The starting design is an antibody Fv that sits against a helix and neighbouring loops of small ribosomal subunit protein bS18 from Prochlorococcus marinus. All structures and binding effects here are computed, not measured.

Target: MPNSIFKKQLSPIKPGDPIDYKDVELLKKFITERGKILPRRMTGLTSKQQRDLTLAVKRARIVALLPFVNPEG

Starting design: VH: QVQLQQSGPRLVRPSQTLSLTCAISGDSISSGSALWSWIRQSPSRGLEWLGRTYLDGSWENEYAVSVKSRITVNPDTSRNQFTLQLNSVTPEDTALYYCARVLARAGRPRIDYWGQGTLVTVSS VL: QSALTQPASVSGSPGQSITISCTGTSSDKLDLELVTWYQQHPDKAPKVLLYYVNKRASGVSSRFSGSKSGNTASLTISGLQAEDQADYHCSSLGNDVEWVFGGGTKLTVL

A model of the two together, with the target as the first chain:
């Protein structure tokens, strides 16, 4: 597979900027069609940004702004 | 109609483990939109969220920082119930314990069903 | 100390309007858009009144209304009735996706 998937969204978030769980369009750039959060090597985010993104996505799922991960079963 | 029925001992000695069970009827514990939660209430601290379990691809747990080192919440899908275990209890853990469903469906999360409550006293 | 502050008690006479406040004490980590209000009568579990600041739960009278301004959410009860005497709790979603409750407000109807 070409590397086009993880080149799609490279580091659009400035260091220090908050990641807003209500910004669904931003969060969707960092999740797959099944709802899984992209790994840090694909997002290009800092370690802190990746943790903040993960928390924002979890919060968005809990408030039903994003779907839960689609189970295989 | 959803019902949450609690069971478990009402007296626990200090340093032991508090264990409570919440049986669910009218819904499945495997519902992907529900957060199966434990909350306690005491005069000194009011309502206090303790933790939850929920299905998000796999079973996930989140716990309040204040009890994170001592708490476990486990689903039991075969019995359609979930449990609370709180280790190393002290008299400060004396409280009225509730299980609860938090519905995350339709973008409006809230506790929509509560168990009947179990007053647990931690005392010698 | 709770991250949400409520007055300990409020009182009013039948027919009056009263307001209960719920003020965030942490700056940027609580989202008051998610404020939920619960009513609790003695010896009963709380029940939801309002969620998402001002949305009434099913079967809840229009006498109950909610609003927010700045860092404060408010529950207003108009046409106060004796059965409104209860404890009222606000909650919201805090850091690390924990639910946070206010300390509760005892409403006395005189």
């Amino acid at each position: 597979m070409p590397n086009s998937i993880f080149k799609k969204q490279l580091s659009p978030i400035k260091p220090g900027d908050p990641i807003d769980y209500k910004d669904v369009e931003l969060l969707k750039k960092f999740i797959t069609e099944r709802g899984k959060i992209l790994p840090r090597r694909m997002t290009g985010l800092t370690s802190k940004q990746q943790r903040d993104l993960t928390l924002a996505v979890k919060r968005a799922r809990i408030v039903a702004l994003l779907p839960f991960v689609n189970p295989e079963g | 109609q959803v019902q949450l029925q609690q069971s478990g001992p009402r007296l626990v000695r200090p340093s032991q483990t508090l264990s409570l069970t919440c049986a669910i009827s009218g819904d499945s514990i495997s519902s992907g939109s529900a957060l199966w939660s434990w909350i306690r209430q005491s005069p000194s601290r009011g309502l206090e969220w303790l933790g939850r379990t929920y299905l998000d691809g796999s079973w996930e747990n989140e716990y309040a920082v204040s009890v994170k080192s001592r708490i476990t919440v486990n689903p039991d899908t075969s019995r359609n119930q979930f449990t609370l275990q709180l280790n190393s209890v002290t008299p400060e853990d004396t409280a009225l314990y509730y299980c609860a469903r938090v519905l995350a469906r339709a973008g409006r999360p809230r506790i929509d069903y509560w168990g009947q409550g179990t007053l647990v006293t931690v005392s010698s | 100390q709770s991250a949400l502050t409520q007055p300990a008690s409020v009182s009013g006479s039948p027919g009056q309007s009263i307001t209960i406040s719920c003020t965030g004490t942490s700056s940027d980590k609580l989202d008051l858009e998610l404020v939920t209000w619960y009513q609790q009568h003695p010896d009963k579990a709380p029940k939801v009144l309002l969620y998402y600041v001002n949305k009434r739960a099913s079967g809840v009278s229009s006498r109950f209304s909610g609003s927010k301004s700045g860092n404060t959410a408010s529950l207003t009860i108009s046409g106060l009735q004796a059965e409104d005497q209860a404890d009222y709790h606000c909650s919201s979603l805090g850091n690390d996706v924990e639910w946070v409750f206010g300390g509760g407000t005892k409403l006395t109807v005189l």

Numbering runs sequentially along each chain, and antibody residues are marked VH or VL. VH Leu35 and VH Tyr54 rest against target Phe68, while VH Leu35 and VL Val97 meet target Ile62. VH Asp56 forms a salt bridge with target Arg61, and VH Gly57 shares a backbone hydrogen bond with target Val69.

Problem: What happens when VH Gly32Trp, VL Leu93Glu and VL Val97Glu come together?

Solution: This mutant is predicted to diminish binding. VL Leu93 and VL Val97 originally lie against target Arg59, the valine also covering Ile62. Carboxylates may suit that packing poorly, but the mutant cannot be placed reliably, so its contacts are unknown.

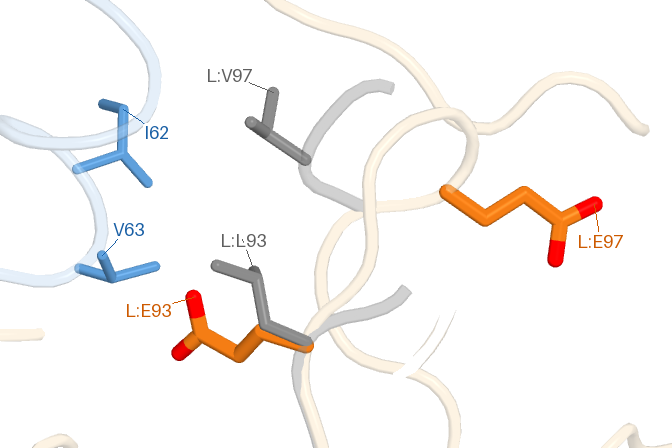
VL Leu93Glu and VL Val97Glu are overlaid near target Ile62 and Val63, with old side chains gray, new ones orange and target residues blue. The close-ups each come from a single predicted structure, whose polar contacts are dashed; the text goes by what most predictions agree on, which may be fewer bonds.

Problem: How do VH Gly57Phe, VH Ala104Phe and VL Val97Tyr fare?

Solution: They are predicted to diminish binding, so the starting design stays. Rings replace smaller residues beside target Val69, Ile62 and Arg59. Crowding is plausible, though no dependable pose confirms it.

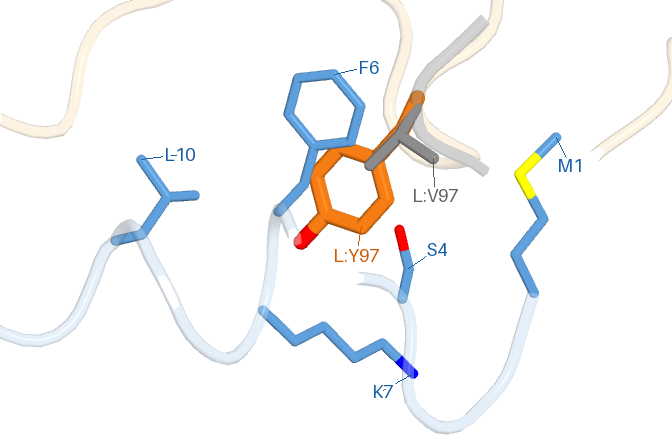
VL Val97Tyr is overlaid with target Met1, Ser4, Phe6, Lys7 and Leu10 in view.

Problem: What about VH Ala104Ser, VH Ala106Arg, VL Leu34Phe and VL Asn95Arg?

Solution: The set is predicted to boost binding and becomes the best design so far. VH Ser104 hydrogen-bonds to the backbone of target Ile62, which alanine only grazes, and VL Asp96 gains a salt bridge to target Arg59. Both new arginines make little contact, and VL Phe34 gives up leucine's packing against target Val63. The added polar bonds may explain the gain, but no substitution is isolated.

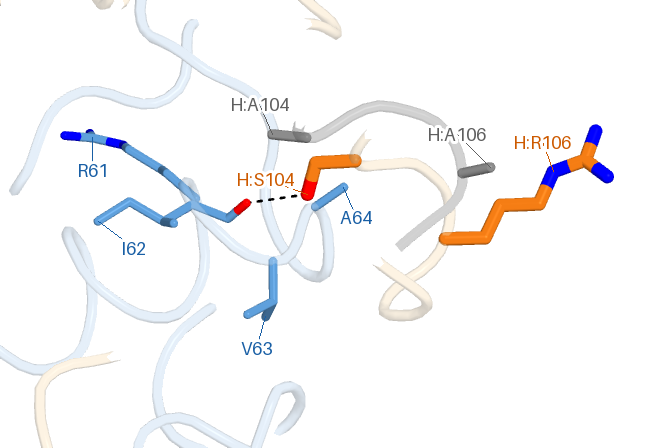
VH Ala104Ser and VH Ala106Arg appear with target Arg61, Ile62, Val63 and Ala64.

Problem: Where do VH Leu35Phe, VH Tyr54Asn, VL Glu33Gln and VL Asp96Gln lead?

Solution: Predicted binding diminishes sharply, and no trustworthy pose emerges. The mutant removes the VH Tyr54 ring from target Ile62 and Phe68, along with the VL charges that pair with target Lys22 and Arg59. Any of these losses could matter.

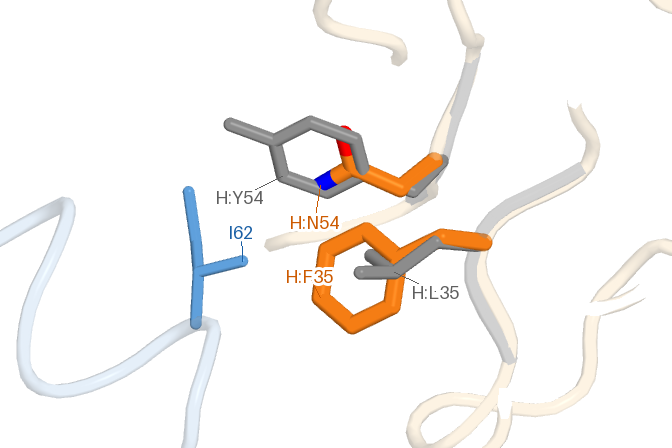
VH Tyr54Asn and VH Leu35Phe are overlaid beside target Ile62.

Problem: What does one added methyl group, VL Gly94Ala, do?

Solution: It probably diminishes predicted binding. Unlike the glycine, the alanine makes a backbone hydrogen bond to target Arg59. However, VL Asp96 loses its bridge to that arginine, and VH contacts with target Ile62, Val63 and Phe68 rearrange. The losses may outweigh the gains.

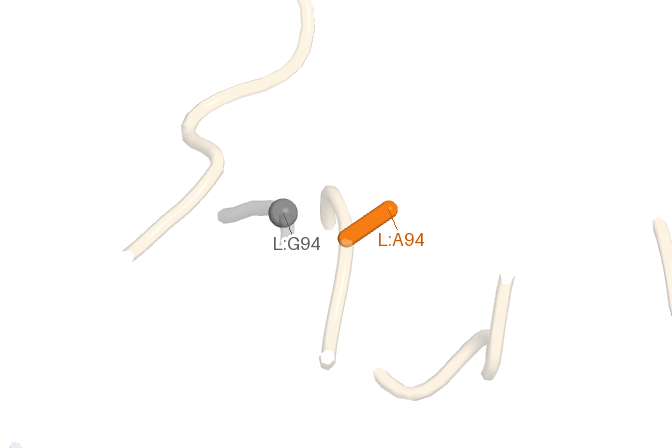
VL Gly94Ala is shown, with no target residue near enough to draw.

Problem: How does the design respond to VH Glu60Tyr, VL Glu33Asp and VL Arg95Tyr?

Solution: Binding is predicted to stay about level, and the mutant is set aside. VH Tyr60 finds new packing against target Lys58, while VL Asp96 loses its bridge to target Arg59. VL Asp33 preserves the salt bridge to target Lys22, suggesting that either acid can serve.

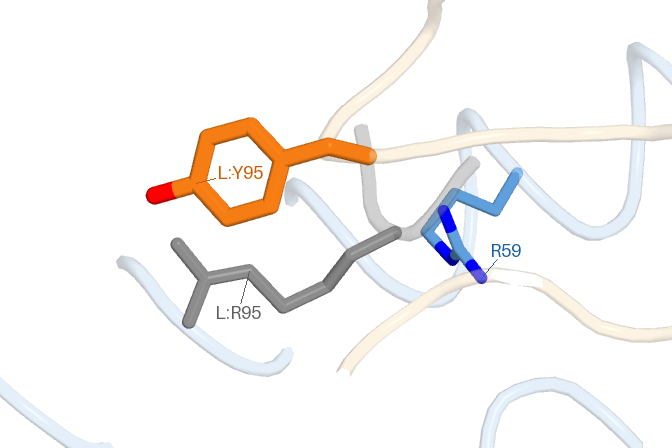
VL Arg95Tyr is overlaid beside target Arg59.

Problem: What follows from VH Arg52Tyr, VH Asp56Leu, VH Arg106Ile and VL Asp96Tyr?

Solution: Together they are predicted to diminish binding greatly. Leucine cannot reproduce the salt bridge from VH Asp56 to target Arg61 or its hydrogen bond to the Val69 backbone. The VL acid that pairs with target Arg59 also goes. These are plausible causes, although the new pose is uncertain.

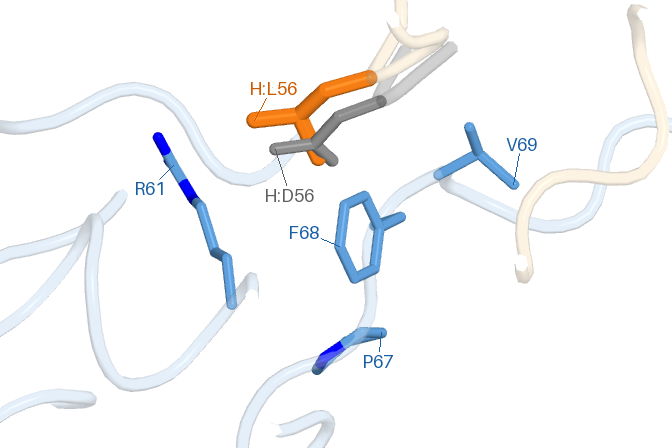
VH Asp56Leu is overlaid among target Arg61, Pro67, Phe68 and Val69.

Problem: What do VH Gly32Ser, VH Gly107Lys and VH Pro109Val change?

Solution: A slight boost in binding is predicted, and all three carry forward. VH Val109 keeps proline's contact with target Val63, while VH Lys107 loses glycine's backbone bonds to target Val63 and Ala64. The benefit may be indirect, as VH Leu35 settles against target Phe68 and VH Asp56 against target Arg61 and Val69.

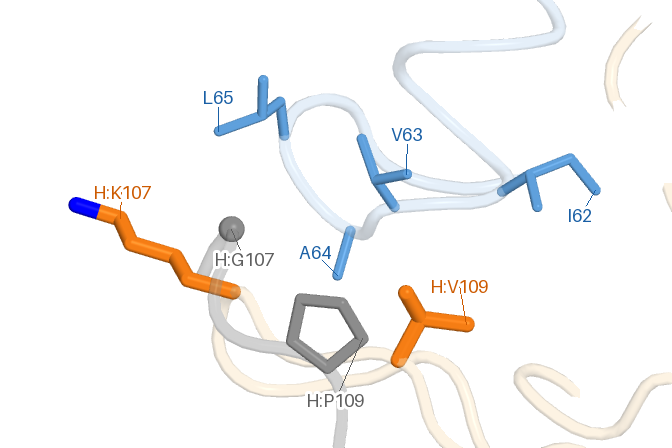
VH Gly107Lys and VH Pro109Val appear with target Ile62, Val63, Ala64 and Leu65.

Problem: How about VH Ser30Thr, VH Ser33Thr and VL Val35Leu?

Solution: This mutant is predicted to boost binding, making it the best design so far. None of the new residues touches the target consistently, and VH Thr33 drops serine's contact with target Phe68. VL Asp96 regains a bridge to target Arg59, but contacts with target Tyr21 are lost. The contacts do not clearly explain this result.

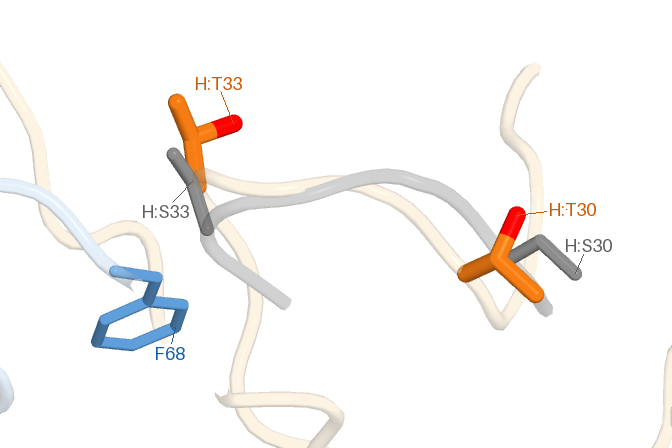
VH Ser33Thr and VH Ser30Thr are shown with target Phe68.

Problem: What comes of VH Gly57Tyr, VH Lys107Trp and VL Glu33Gln?

Solution: They are predicted to diminish binding severely. Both VH positions keep their backbone bonds, and the rings add packing against target Lys36, Val69 and Leu65. Yet VL Gln33 cannot form the salt bridge to target Lys22, and VH Leu35, VH Arg52 and VH Tyr54 all leave target Ile62. The new packing apparently cannot repay those losses.

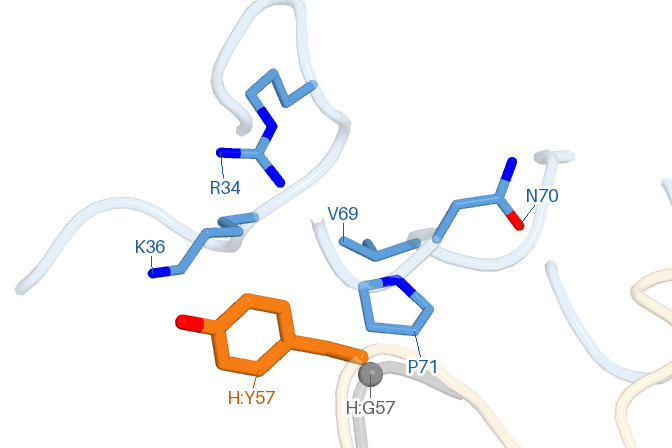
VH Gly57Tyr appears with target Arg34, Lys36, Val69, Asn70 and Pro71.

Problem: What does VH Leu55Ser do alone?

Solution: Serine is predicted to diminish binding. Leucine lies against the nonpolar ring of target Pro71, whereas serine merely brushes Phe68. VH Gly57 also loses its backbone bond to target Val69, so leucine may help hold this loop in place.

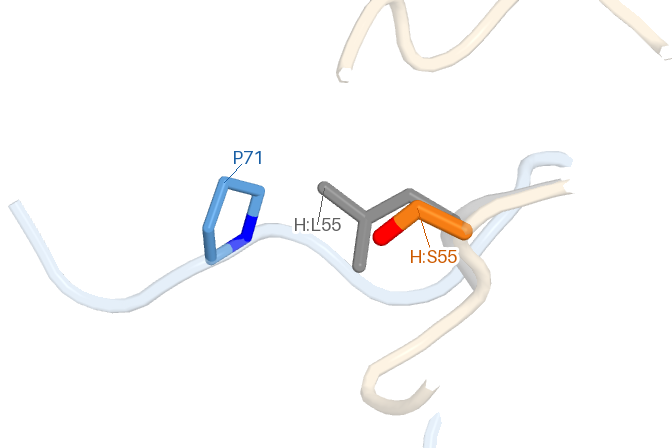
VH Leu55Ser is shown beside target Pro71.

Problem: And VH Ser32Arg, VH Leu55Tyr and VH Val109Ile together?

Solution: Predicted binding is essentially unchanged, and none is kept. VH Tyr55 also gives up target Pro71, and the VH Gly57 bond disappears again. This time VH Arg32 reaches target Phe68, Pro71 and the Val69 backbone, while VH Ile109 adds contact with target Ile62, which may compensate.

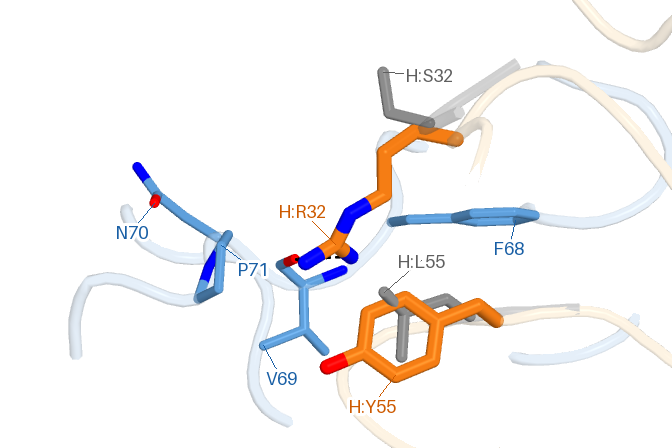
VH Ser32Arg and VH Leu55Tyr appear with target Phe68, Val69, Asn70 and Pro71.

Problem: What is the effect of VL Leu32Asp?

Solution: It is predicted to boost binding slightly and joins the best design so far. Neither side chain makes lasting target contact, but the pose shifts. VH Ser32 meets target Phe68 and VH Arg106 gains a backbone bond to target Val63, while some VH packing against target Ile62 is lost. The effect seems indirect.

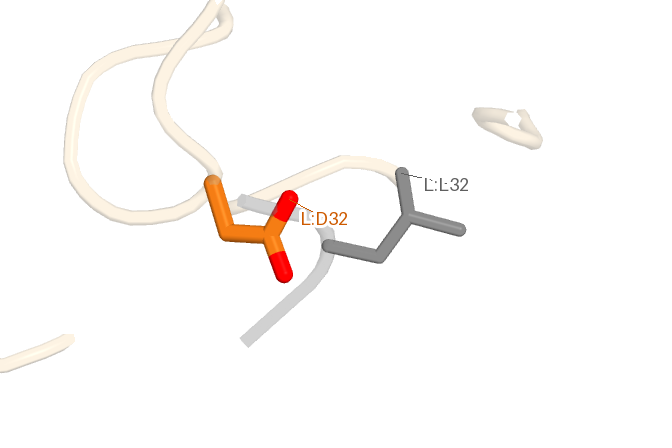
VL Leu32Asp is shown, with no target residue within drawing distance.

Problem: How does VL Leu93Phe compare?

Solution: The substitution is predicted to diminish binding. Phenylalanine still lies against target Arg59 and Ile62, but leucine's backbone hydrogen bond to Arg59 is gone. VH contacts with target Arg61, Phe68 and Pro71 also drop away, suggesting that the larger ring disturbs the overall fit.

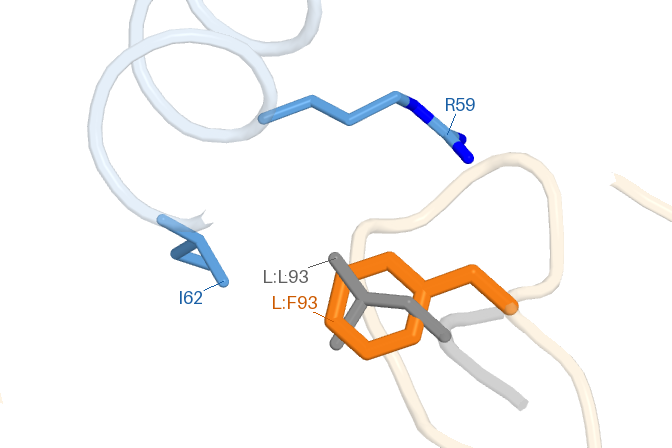
VL Leu93Phe appears beside target Arg59 and Ile62.

The best design overall is the mutant that adds VL Leu32Asp: VH: QVQLQQSGPRLVRPSQTLSLTCAISGDSITSSTALWSWIRQSPSRGLEWLGRTYLDGSWENEYAVSVKSRITVNPDTSRNQFTLQLNSVTPEDTALYYCARVLSRRKRVRIDYWGQGTLVTVSS VL: QSALTQPASVSGSPGQSITISCTGTSSDKLDDEFLTWYQQHPDKAPKVLLYYVNKRASGVSSRFSGSKSGNTASLTISGLQAEDQADYHCSSLGRDVEWVFGGGTKLTVL

It also carries VH Ser30Thr, Gly32Ser, Ser33Thr, Ala104Ser, Ala106Arg, Gly107Lys and Pro109Val, plus VL Leu34Phe, Val35Leu and Asn95Arg. It is predicted to bind far better than the starting design, with moderate confidence in the modelled interface.

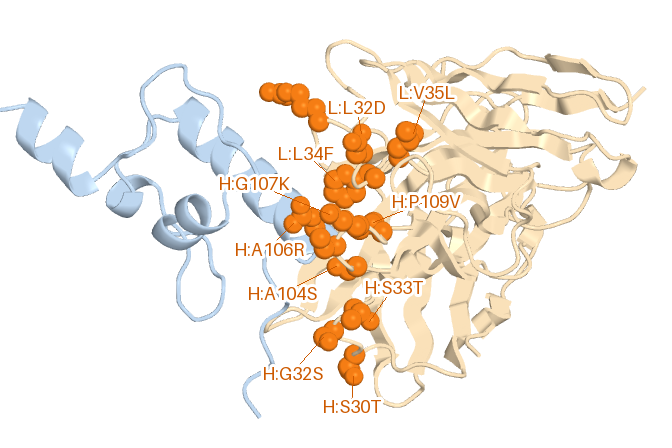
The final complex shows the target in pale blue, the binder in pale orange and side chains that differ from the start as orange spheres.

What, then, does this target want? The predictions favor nonpolar cover for target Ile62, Val63 and Phe68, supplied by VH Leu35, VH Tyr54, VH Val109, VL Phe34, VL Leu93 and VL Val97. Around that patch they favor acids, with VH Asp56 facing target Arg61 and VL Asp31 facing target Arg59, and small residues that bond to the target backbone, namely VH Gly57 and VH Ser104.

Single substitutions give the clearest preferences: VH Leu55 over serine, VL Leu93 over phenylalanine, VL Asp32 slightly over leucine, and probably VL Gly94 over alanine. Combined mutants argue more tentatively against replacing VH Gly57 with a ring, giving VL Val97 charge or bulk, removing the VH Tyr54 ring, or neutralizing VH Asp56 or VL Glu33. Added bulk is not expected to pay when it displaces the packing and polar bonds already in place.